The target is bacteriohemerythrin from Clostridia, a member of a family of oxygen-binding, non-heme iron proteins. The site is a mostly helical surface rich in aspartate and glutamate, with tyrosines, a histidine and several basic residues among them.

Target sequence: MFEWKDEYSRNIKEIDDQHKNLLKIGSKLHEILKLKKHEDNYDEIMEILHELRDYTRYHFDCEEKLLEEHGYEDIYLHKFQHKFFLKKLENLELEDVDENQISVIMGLLVFVSDWIVEHILKTDGEYVEYLNSKGVY

The starting binder, an antibody Fv: VH: QVQLKQSGPGLVQPSQSLSITCTVSGFEFKRYRTHWVRQSPGKGLEWLGVIRGRGTTKYNTPFTSRLSINKDNSKSQVFFKMNSLQSNDTAIYYCARQGLGSGRYFDYWGQGTLVTVSA VL: DILLTQSPVILSVSPGERVSFSCRASQSIIVQLHWYQQRTNGSPRLLIKYVNALMDGIPSRFSGSGSGTDFTLSINSVESEDIADYYCQQSDEYPLTFGAGTKLELK

Backbone model:
Amino acid sequence: MFEWKDEYSRNIKEIDDQHKNLLKIGSKLHEILKLKKHEDNYDEIMEILHELRDYTRYHFDCEEKLLEEHGYEDIYLHKFQHKFFLKKLENLELEDVDENQISVIMGLLVFVSDWIVEHILKTDGEYVEYLNSKGVY
Amino acid sequence: QVQLKQSGPGLVQPSQSLSITCTVSGFEFKRYRTHWVRQSPGKGLEWLGVIRGRGTTKYNTPFTSRLSINKDNSKSQVFFKMNSLQSNDTAIYYCARQGLGSGRYFDYWGQGTLVTVSA
Amino acid sequence: DILLTQSPVILSVSPGERVSFSCRASQSIIVQLHWYQQRTNGSPRLLIKYVNALMDGIPSRFSGSGSGTDFTLSINSVESEDIADYYCQQSDEYPLTFGAGTKLELK
Repeated sequence: MFEWKDEYSRNIKEIDDQHKNLLKIGSKLHEILKLKKHEDNYDEIMEILHELRDYTRYHFDCEEKLLEEHGYEDIYLHKFQHKFFLKKLENLELEDVDENQISVIMGLLVFVSDWIVEHILKTDGEYVEYLNSKGVY
Repeated sequence: QVQLKQSGPGLVQPSQSLSITCTVSGFEFKRYRTHWVRQSPGKGLEWLGVIRGRGTTKYNTPFTSRLSINKDNSKSQVFFKMNSLQSNDTAIYYCARQGLGSGRYFDYWGQGTLVTVSA
Repeated sequence: DILLTQSPVILSVSPGERVSFSCRASQSIIVQLHWYQQRTNGSPRLLIKYVNALMDGIPSRFSGSGSGTDFTLSINSVESEDIADYYCQQSDEYPLTFGAGTKLELK
């Protein structure tokens, strides 16, 4: 589910490394589901959600800065998608994890997995070609 | 403003227990994670453990048998207790805050408590 | 446990010089590396999170770079207030670990 695949590479080392780290954080939630699903994992789930949101904000800031520095004019769509994802993560932190830990974990896993893969393959492909044409790798 | 204030310095005799209280202010303490880190000439900065928002703990392996971290949300206090101290436990002990919604790094630190274990 | 090796142990520089601090991890931590400053008689102060993201209030003369196992903290023009010990810390896995530090001093 959260495994790095060579096809995810967008030929920009900093961005690829950051995507790998996003996947690694996501895999921690998957481990709870596989190994500890019969325990109360509230504190561990919240720790992972907080790490995911904090790192995702860092990653988005890096991405947006890179695009701004190289004059990518259609950055507004990326900023909107980034804001939407961060808002979704924030809302999950406010939900009652105690009542539905497995459901929260599954919902988050599906959302993060689908978003990361689709965002990497679809949206980032367009700006990556632009950045590569400017010599950014 | 955010403050983590630690109990004063301690002179501890060998084989006795160390107790330090970290009192926090300036933020909604209940949800934050509090870590303990000590600093000694021999081992430098050494992470000891964490207590999380609902009171679960994780300890560095060498300390699991003698370290106990607890908290009282109503008093905004974290309690550090370590048993069976020896001379190599002489160090400055810090409580440190992991920010809400942040990764495992420490944005605010207590002033430190010098603990000396007499020979 | 992930070992962080900092070098050199001591950096002696004149004001205005550029200086770099090295931190090497015993295994890849990708970008899970943070930098702290500790002045004499003070507590550690977080300077940089995730290799290169400066904390609020940290002067822009500080910067960080690296990924994987090799990381660098740089000060592009050292000021007297920068005299301190500098530590790297990894957050990739428990136990959280620190480097042994690099002392920055004036010539």

All structures and binding outcomes here come from computation, not experiment. Antibody residues carry H: or L: for the heavy or light chain and are numbered sequentially along each; target residues have no prefix. Each trial was compared with the baseline, the best design up to that point.

Trial 1, H:R54V in CDR-H2, was predicted to bind far worse. The arginine had rested against Tyr42 and Asp43, with a backbone hydrogen bond to Asp43 and a salt bridge to Asp98. Valine has neither its reach nor its charge, though the variant could not be placed reliably enough to show what was lost.

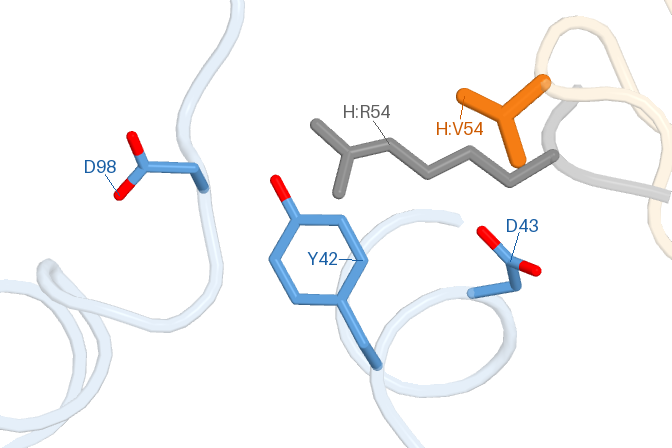
H:R54V near Tyr42, Asp43 and Asp98, with the old side chain gray, the new one orange and target residues blue. Only one of the repeated predictions is pictured each time, with dashes for its possible hydrogen bonds; the discussion ignores those that don't recur across predictions.

Trial 2 changed both CDR3 loops with H:L100R+H:R104N+L:D92E+L:Y94L and came out far behind in the prediction. The original residues had, respectively, packed against His50, paired with Glu51, paired with Lys24 and hydrogen-bonded to Glu47. No dependable structure emerged, and no single substitution could be blamed.

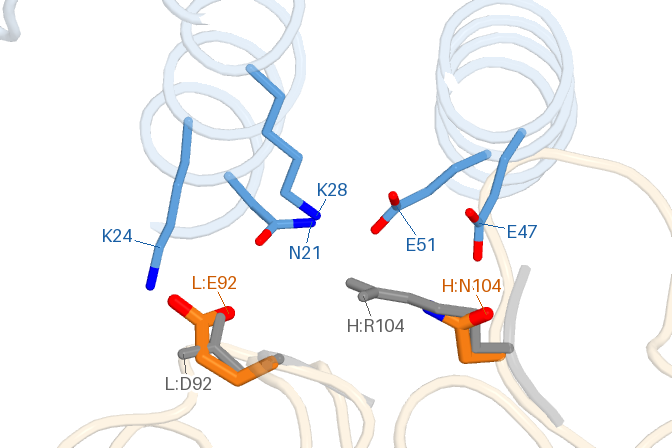
L:D92E and H:R104N, overlaid on the baseline pose near Lys24, Lys28 and Glu51.

In trial 3, L:Y50R in CDR-L2 was strongly disfavored by the calculation. The tyrosine had hydrogen-bonded to Asp54 while nestling against Tyr55 and Tyr58. Arginine might seem suited to an acidic target, but it probably could not replace that aromatic packing.

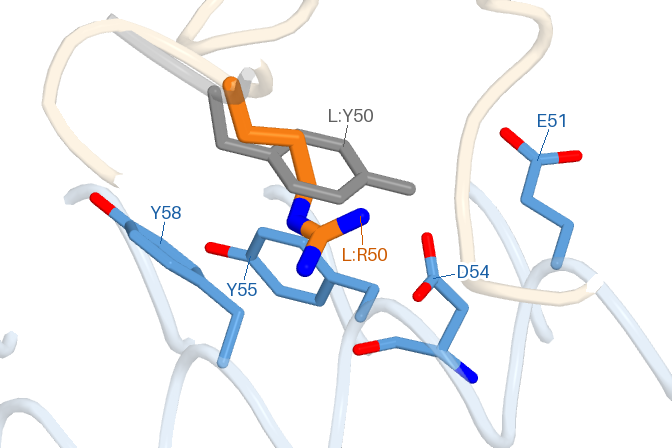
L:Y50R, overlaid on the baseline pose beside Asp54, Tyr55 and Tyr58.

Trial 4, H:R31K+H:G101K+L:Y50P+L:A53Y, was predicted to destabilize the complex severely. The heavy-chain positions, in CDR-H1 and CDR-H3, had only grazed the target. In CDR-L2, proline removed the aromatic ring, and a bulky tyrosine replaced an alanine lying against Tyr58. Either could have hurt, but the new contacts were uncertain.

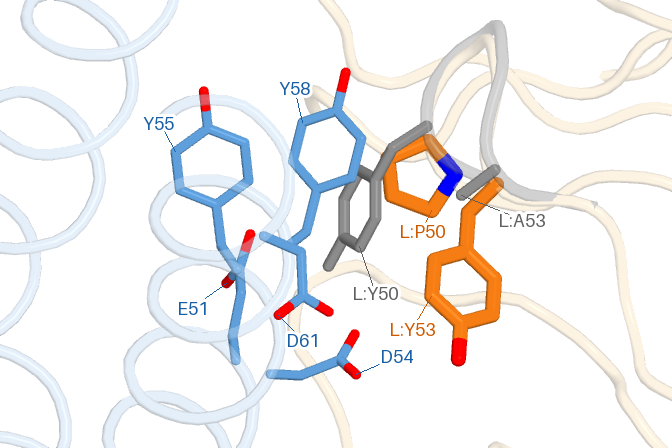
L:Y50P and L:A53Y, superimposed on the baseline pose near Asp54, Tyr55 and Tyr58.

H:R54K, in trial 5, was far inferior by the score. Lysine kept the positive charge yet, like valine, gave no trustworthy pose. The patch around Tyr42, Asp43 and Asp98 may need arginine's longer reach and flat guanidinium group.

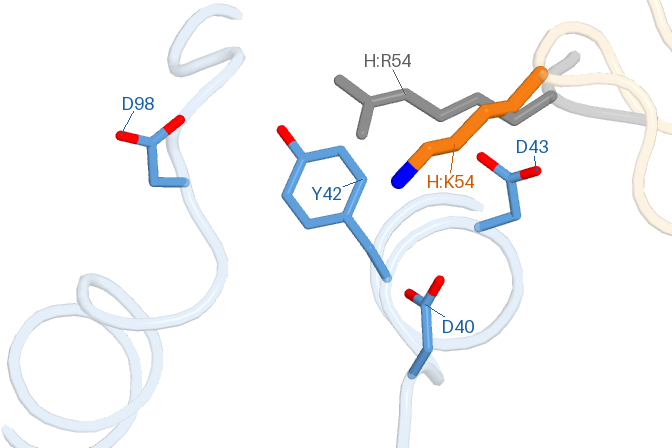
H:R54K with Tyr42, Asp43 and Asp98.

Trial 6, H:R52Y in CDR-H2, was predicted to bind better and became the baseline. Arginine had formed salt bridges with Glu44 and Glu47; tyrosine kept the packing against Asp43 and both lay against and hydrogen-bonded to Glu47. Nearby, H:Gln98 gained a hydrogen bond to Glu47, and H:Arg104 left Glu51 for Glu44 and Glu47. The H:Arg54 bridge to Asp98 and the H:Gly103 backbone bond to Asp54 were lost. The ring plausibly improved the fit while another arginine took over the charge pairing.

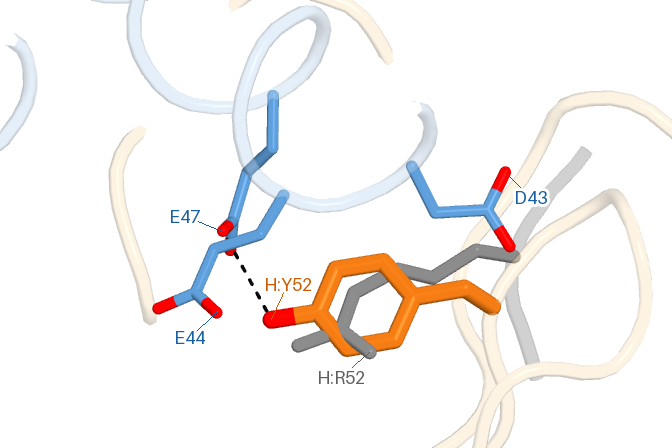
H:R52Y with Asp43, Glu44 and Glu47.

Trial 7 put H:G103R into CDR-H3, and the calculation strongly disfavored it. The glycine had only brushed Glu51, so lost contacts do not explain the result. The loop may need glycine's flexibility or lack room for a side chain.

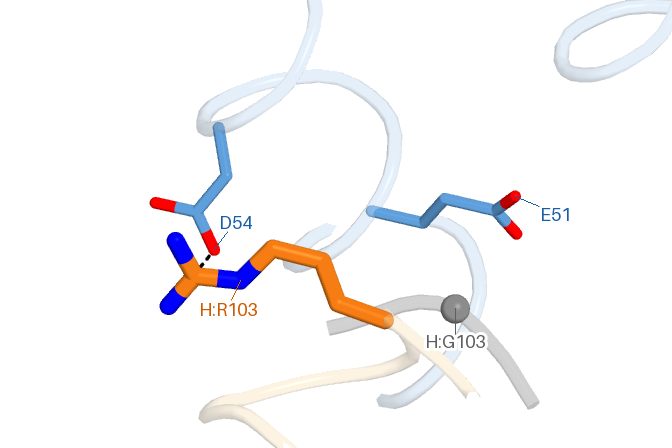
H:G103R near Glu51 and Asp54.

Trial 8, H:G55S+H:L100N+H:S102N+L:D92E, came out behind in the prediction. The heavy-chain positions stayed at the margins of the interface. L:Glu92 kept the salt bridge to Lys24 and added one to Lys28, while L:Asn52 gained a hydrogen bond to Tyr58. These apparent gains leave the decline unexplained.

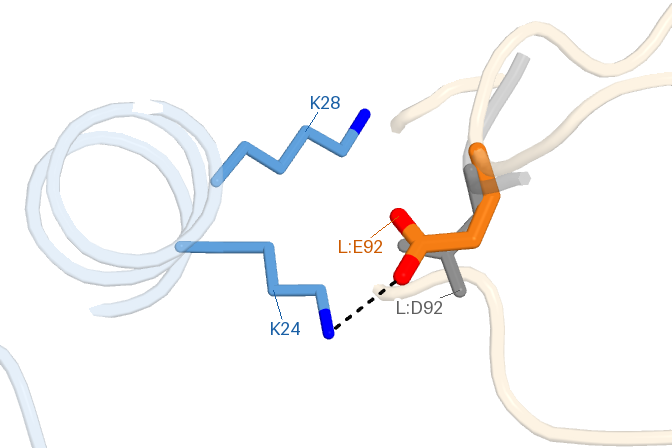
L:D92E with Lys24 and Lys28.

In trial 9, H:G101Y in CDR-H3 was predicted to stabilize the complex, and it was carried forward. Where glycine had skimmed the helix, tyrosine packed against His50 and Arg53, whose flat groups probably suit an aromatic ring. H:Arg31 also gained a salt bridge to Glu93, and H:Leu100 a backbone hydrogen bond to His50, although H:Arg104 let go of Glu44.

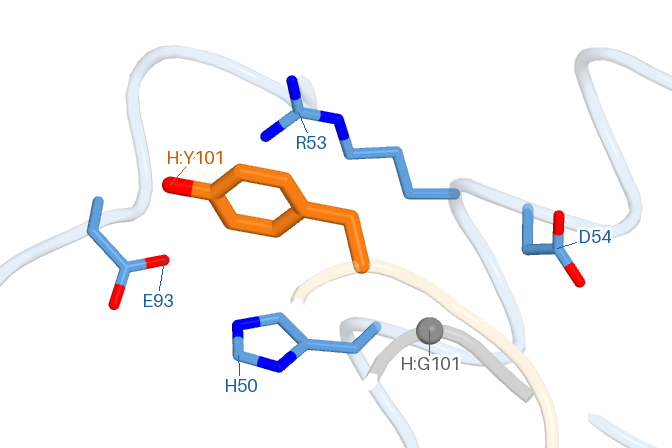
H:G101Y with His50, Arg53, Asp54 and Glu93.

Trial 10, H:G53F+H:G103D+L:S91D+L:Y94G, was predicted to bind much worse. It put a large ring in CDR-H2 beside Asp43, added an acid near Lys28 and removed the tyrosine that bonded to Glu47. Another acid replaced H:Gly103, whose backbone was again bonded to Asp54. Crowding, repulsion and lost contact are all possible causes, with no reliable structure to separate them.

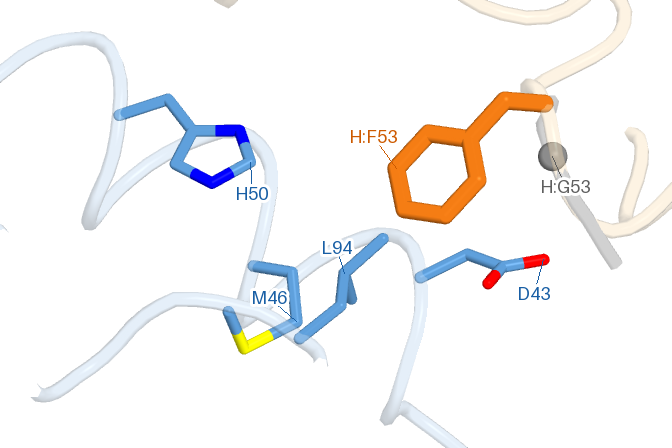
H:G53F near Asp43, Met46, His50 and Leu94.

Trial 11, H:G53A+L:V31T+L:Q32N+L:D92S, was superior by the score, and the whole set entered the baseline. In CDR-L1, threonine kept valine's packing against Tyr55 and added a hydrogen bond there, giving up contact with Asn21. The shorter L:Asn32 held its bond to Asn21 but lost Glu51. In CDR-L3, serine replaced the Lys24 salt bridge with a hydrogen bond, while H:Ala53 remained peripheral. Elsewhere, L:Asn52 settled against Tyr58 and the Glu93 bridge disappeared. Small polar groups may fit this end of the site well, but no substitution was tested alone.

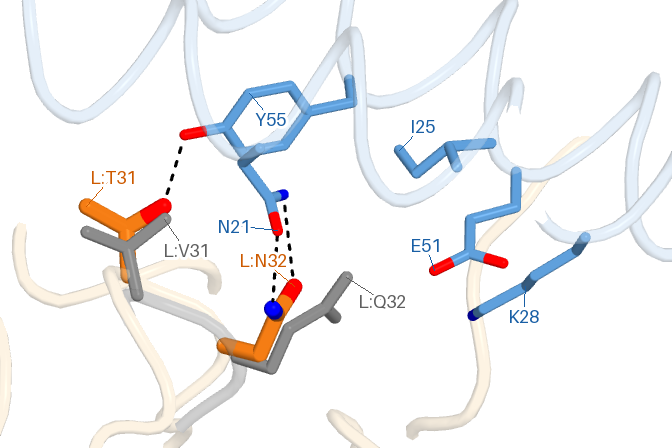
L:Q32N and L:V31T with Asn21, Glu51 and Tyr55.

Trial 12, the reversal H:Y52R, came out far behind in the prediction. It removed the ring lying against Asp43 and Glu47 and left the binding mode uncertain. This supported the idea that packing matters more than charge at this position.

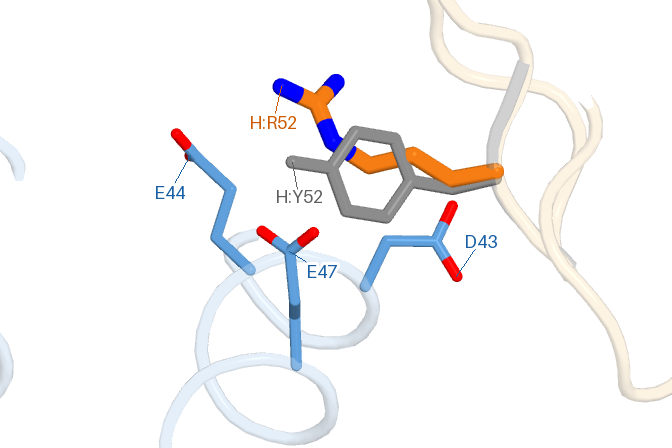
H:Y52R, overlaid on the baseline pose beside Asp43, Glu44 and Glu47.

In trial 13, H:R54N+H:S102W+L:Y50F+L:N52I was heavily disfavored by the calculation. It removed the arginine that once more paired with Asp98, along with polar side chains at positions bonded to Asp54 and Tyr58. It also placed tryptophan where serine had scarcely met the helix. The individual effects could not be untangled.

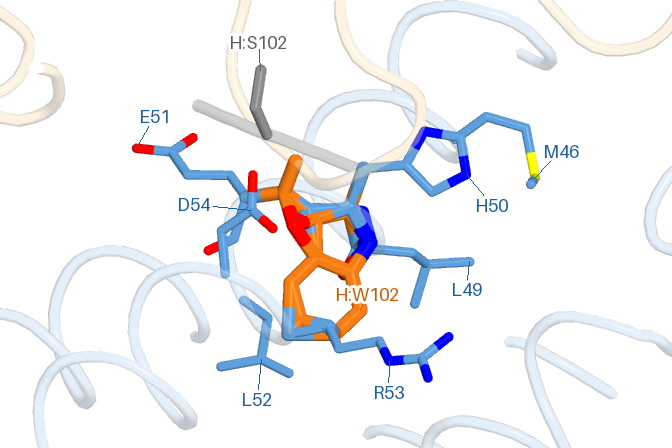
H:S102W near His50, Glu51, Arg53 and Asp54.

Trial 14, H:A53L+H:Y101Q+L:Y50R+L:Y94H, was predicted to destabilize the complex greatly. Besides adding bulk near Asp43, it replaced the tyrosines facing His50, Tyr55 and Glu47. L:Y50R had been very costly alone and may have been enough to account for the result.

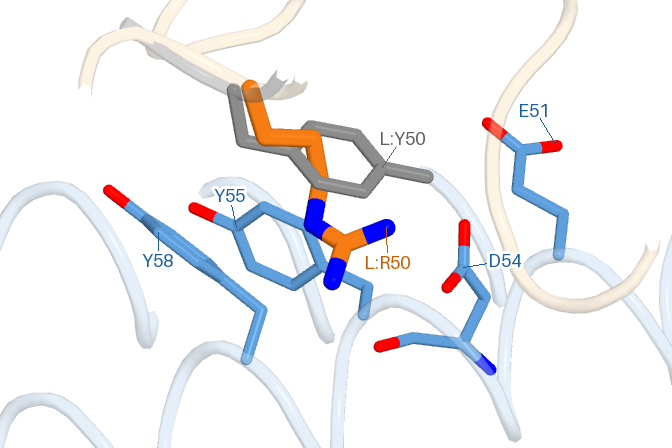
L:Y50R, superimposed on the baseline pose near Glu51, Asp54, Tyr55 and Tyr58.

H:Y52F, in trial 15, came out about level in the prediction, so the baseline kept tyrosine. Phenylalanine lost the hydrogen bond to Glu47 but still packed against Asp43 and Glu47, and H:Arg104 gained a salt bridge to Glu47. The ring therefore seemed to matter more than its hydroxyl.

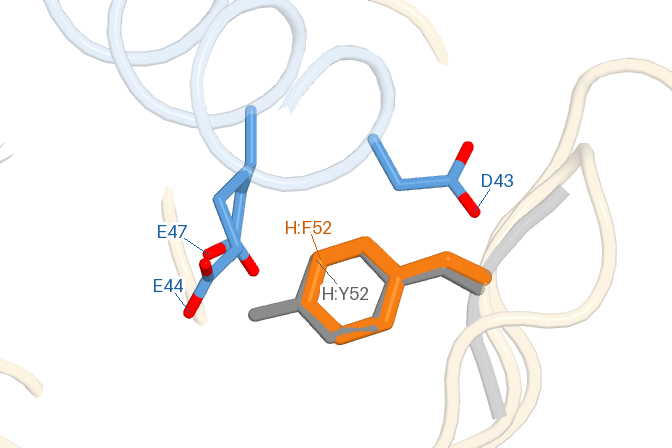
H:Y52F with Asp43, Glu44 and Glu47.

Trial 16 applied L:Y50R alone to the current baseline, and it was again predicted to bind far worse. The tyrosine now packed against Asp54 as well as Tyr55 and Tyr58. Changes elsewhere had apparently not made it dispensable.

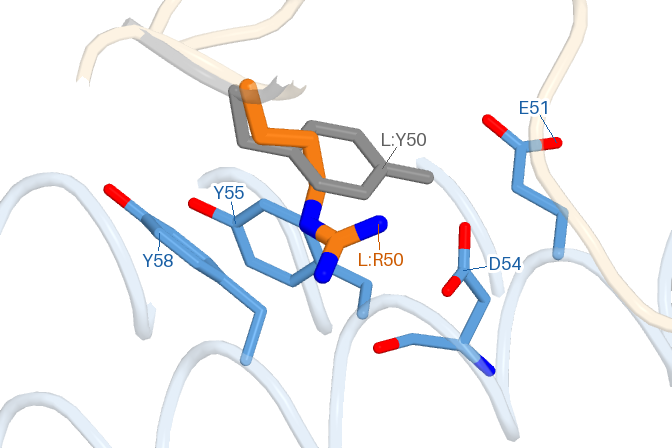
L:Y50R, laid onto the baseline pose with Asp54, Tyr55 and Tyr58.

Trial 17, H:R54K+H:Y105N+L:N32K+L:Y50H, was far inferior by the score. It repeated the costly lysine substitution, replaced both tyrosines bonded to Asp54 and put a long, charged side chain at the Asn21 contact. The resulting pose was too uncertain to divide the blame.

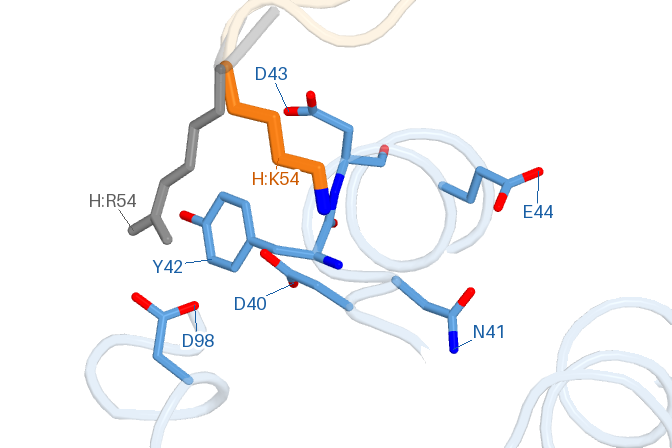
H:R54K, overlaid on the baseline pose near Tyr42, Asp43 and Asp98.

The best design overall came from trial 11 and carried H:R52Y+H:G53A+H:G101Y+L:V31T+L:Q32N+L:D92S. It was predicted to bind far better than the starting antibody, with a confidently modelled interface.

Final sequence: VH: QVQLKQSGPGLVQPSQSLSITCTVSGFEFKRYRTHWVRQSPGKGLEWLGVIYARGTTKYNTPFTSRLSINKDNSKSQVFFKMNSLQSNDTAIYYCARQGLYSGRYFDYWGQGTLVTVSA VL: DILLTQSPVILSVSPGERVSFSCRASQSIITNLHWYQQRTNGSPRLLIKYVNALMDGIPSRFSGSGSGTDFTLSINSVESEDIADYYCQQSSEYPLTFGAGTKLELK

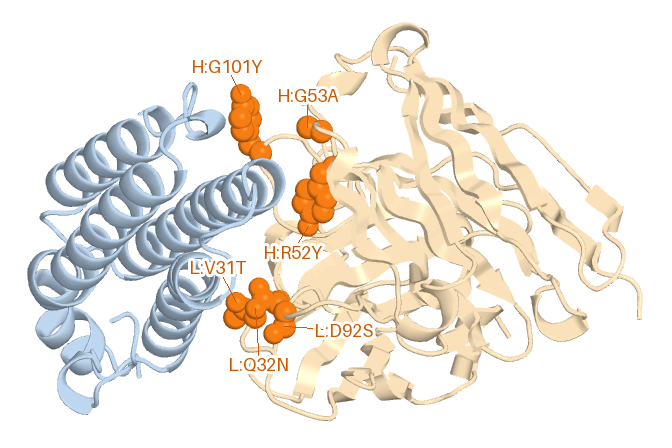
The final complex, with the target pale blue, the binder pale orange and side chains that differ from the start as orange spheres.

For this acidic site, the predictions favor well-placed aromatic rings over simply adding positive charge. They favor tyrosine or phenylalanine at H:52 against Asp43 and Glu47, tyrosine at H:101 against His50 and Arg53, and tyrosine at L:50 against Asp54, Tyr55 and Tyr58. At H:54 they prefer arginine, even over lysine. H:Tyr105 and L:Tyr94 supply further modelled hydrogen bonds, and small polar residues at L:31, L:32 and L:92 were favored as a group with H:Ala53. The predictions argue against arginine at H:52, L:50 or H:103, where glycine is the safer choice, and against replacing several established contacts at once.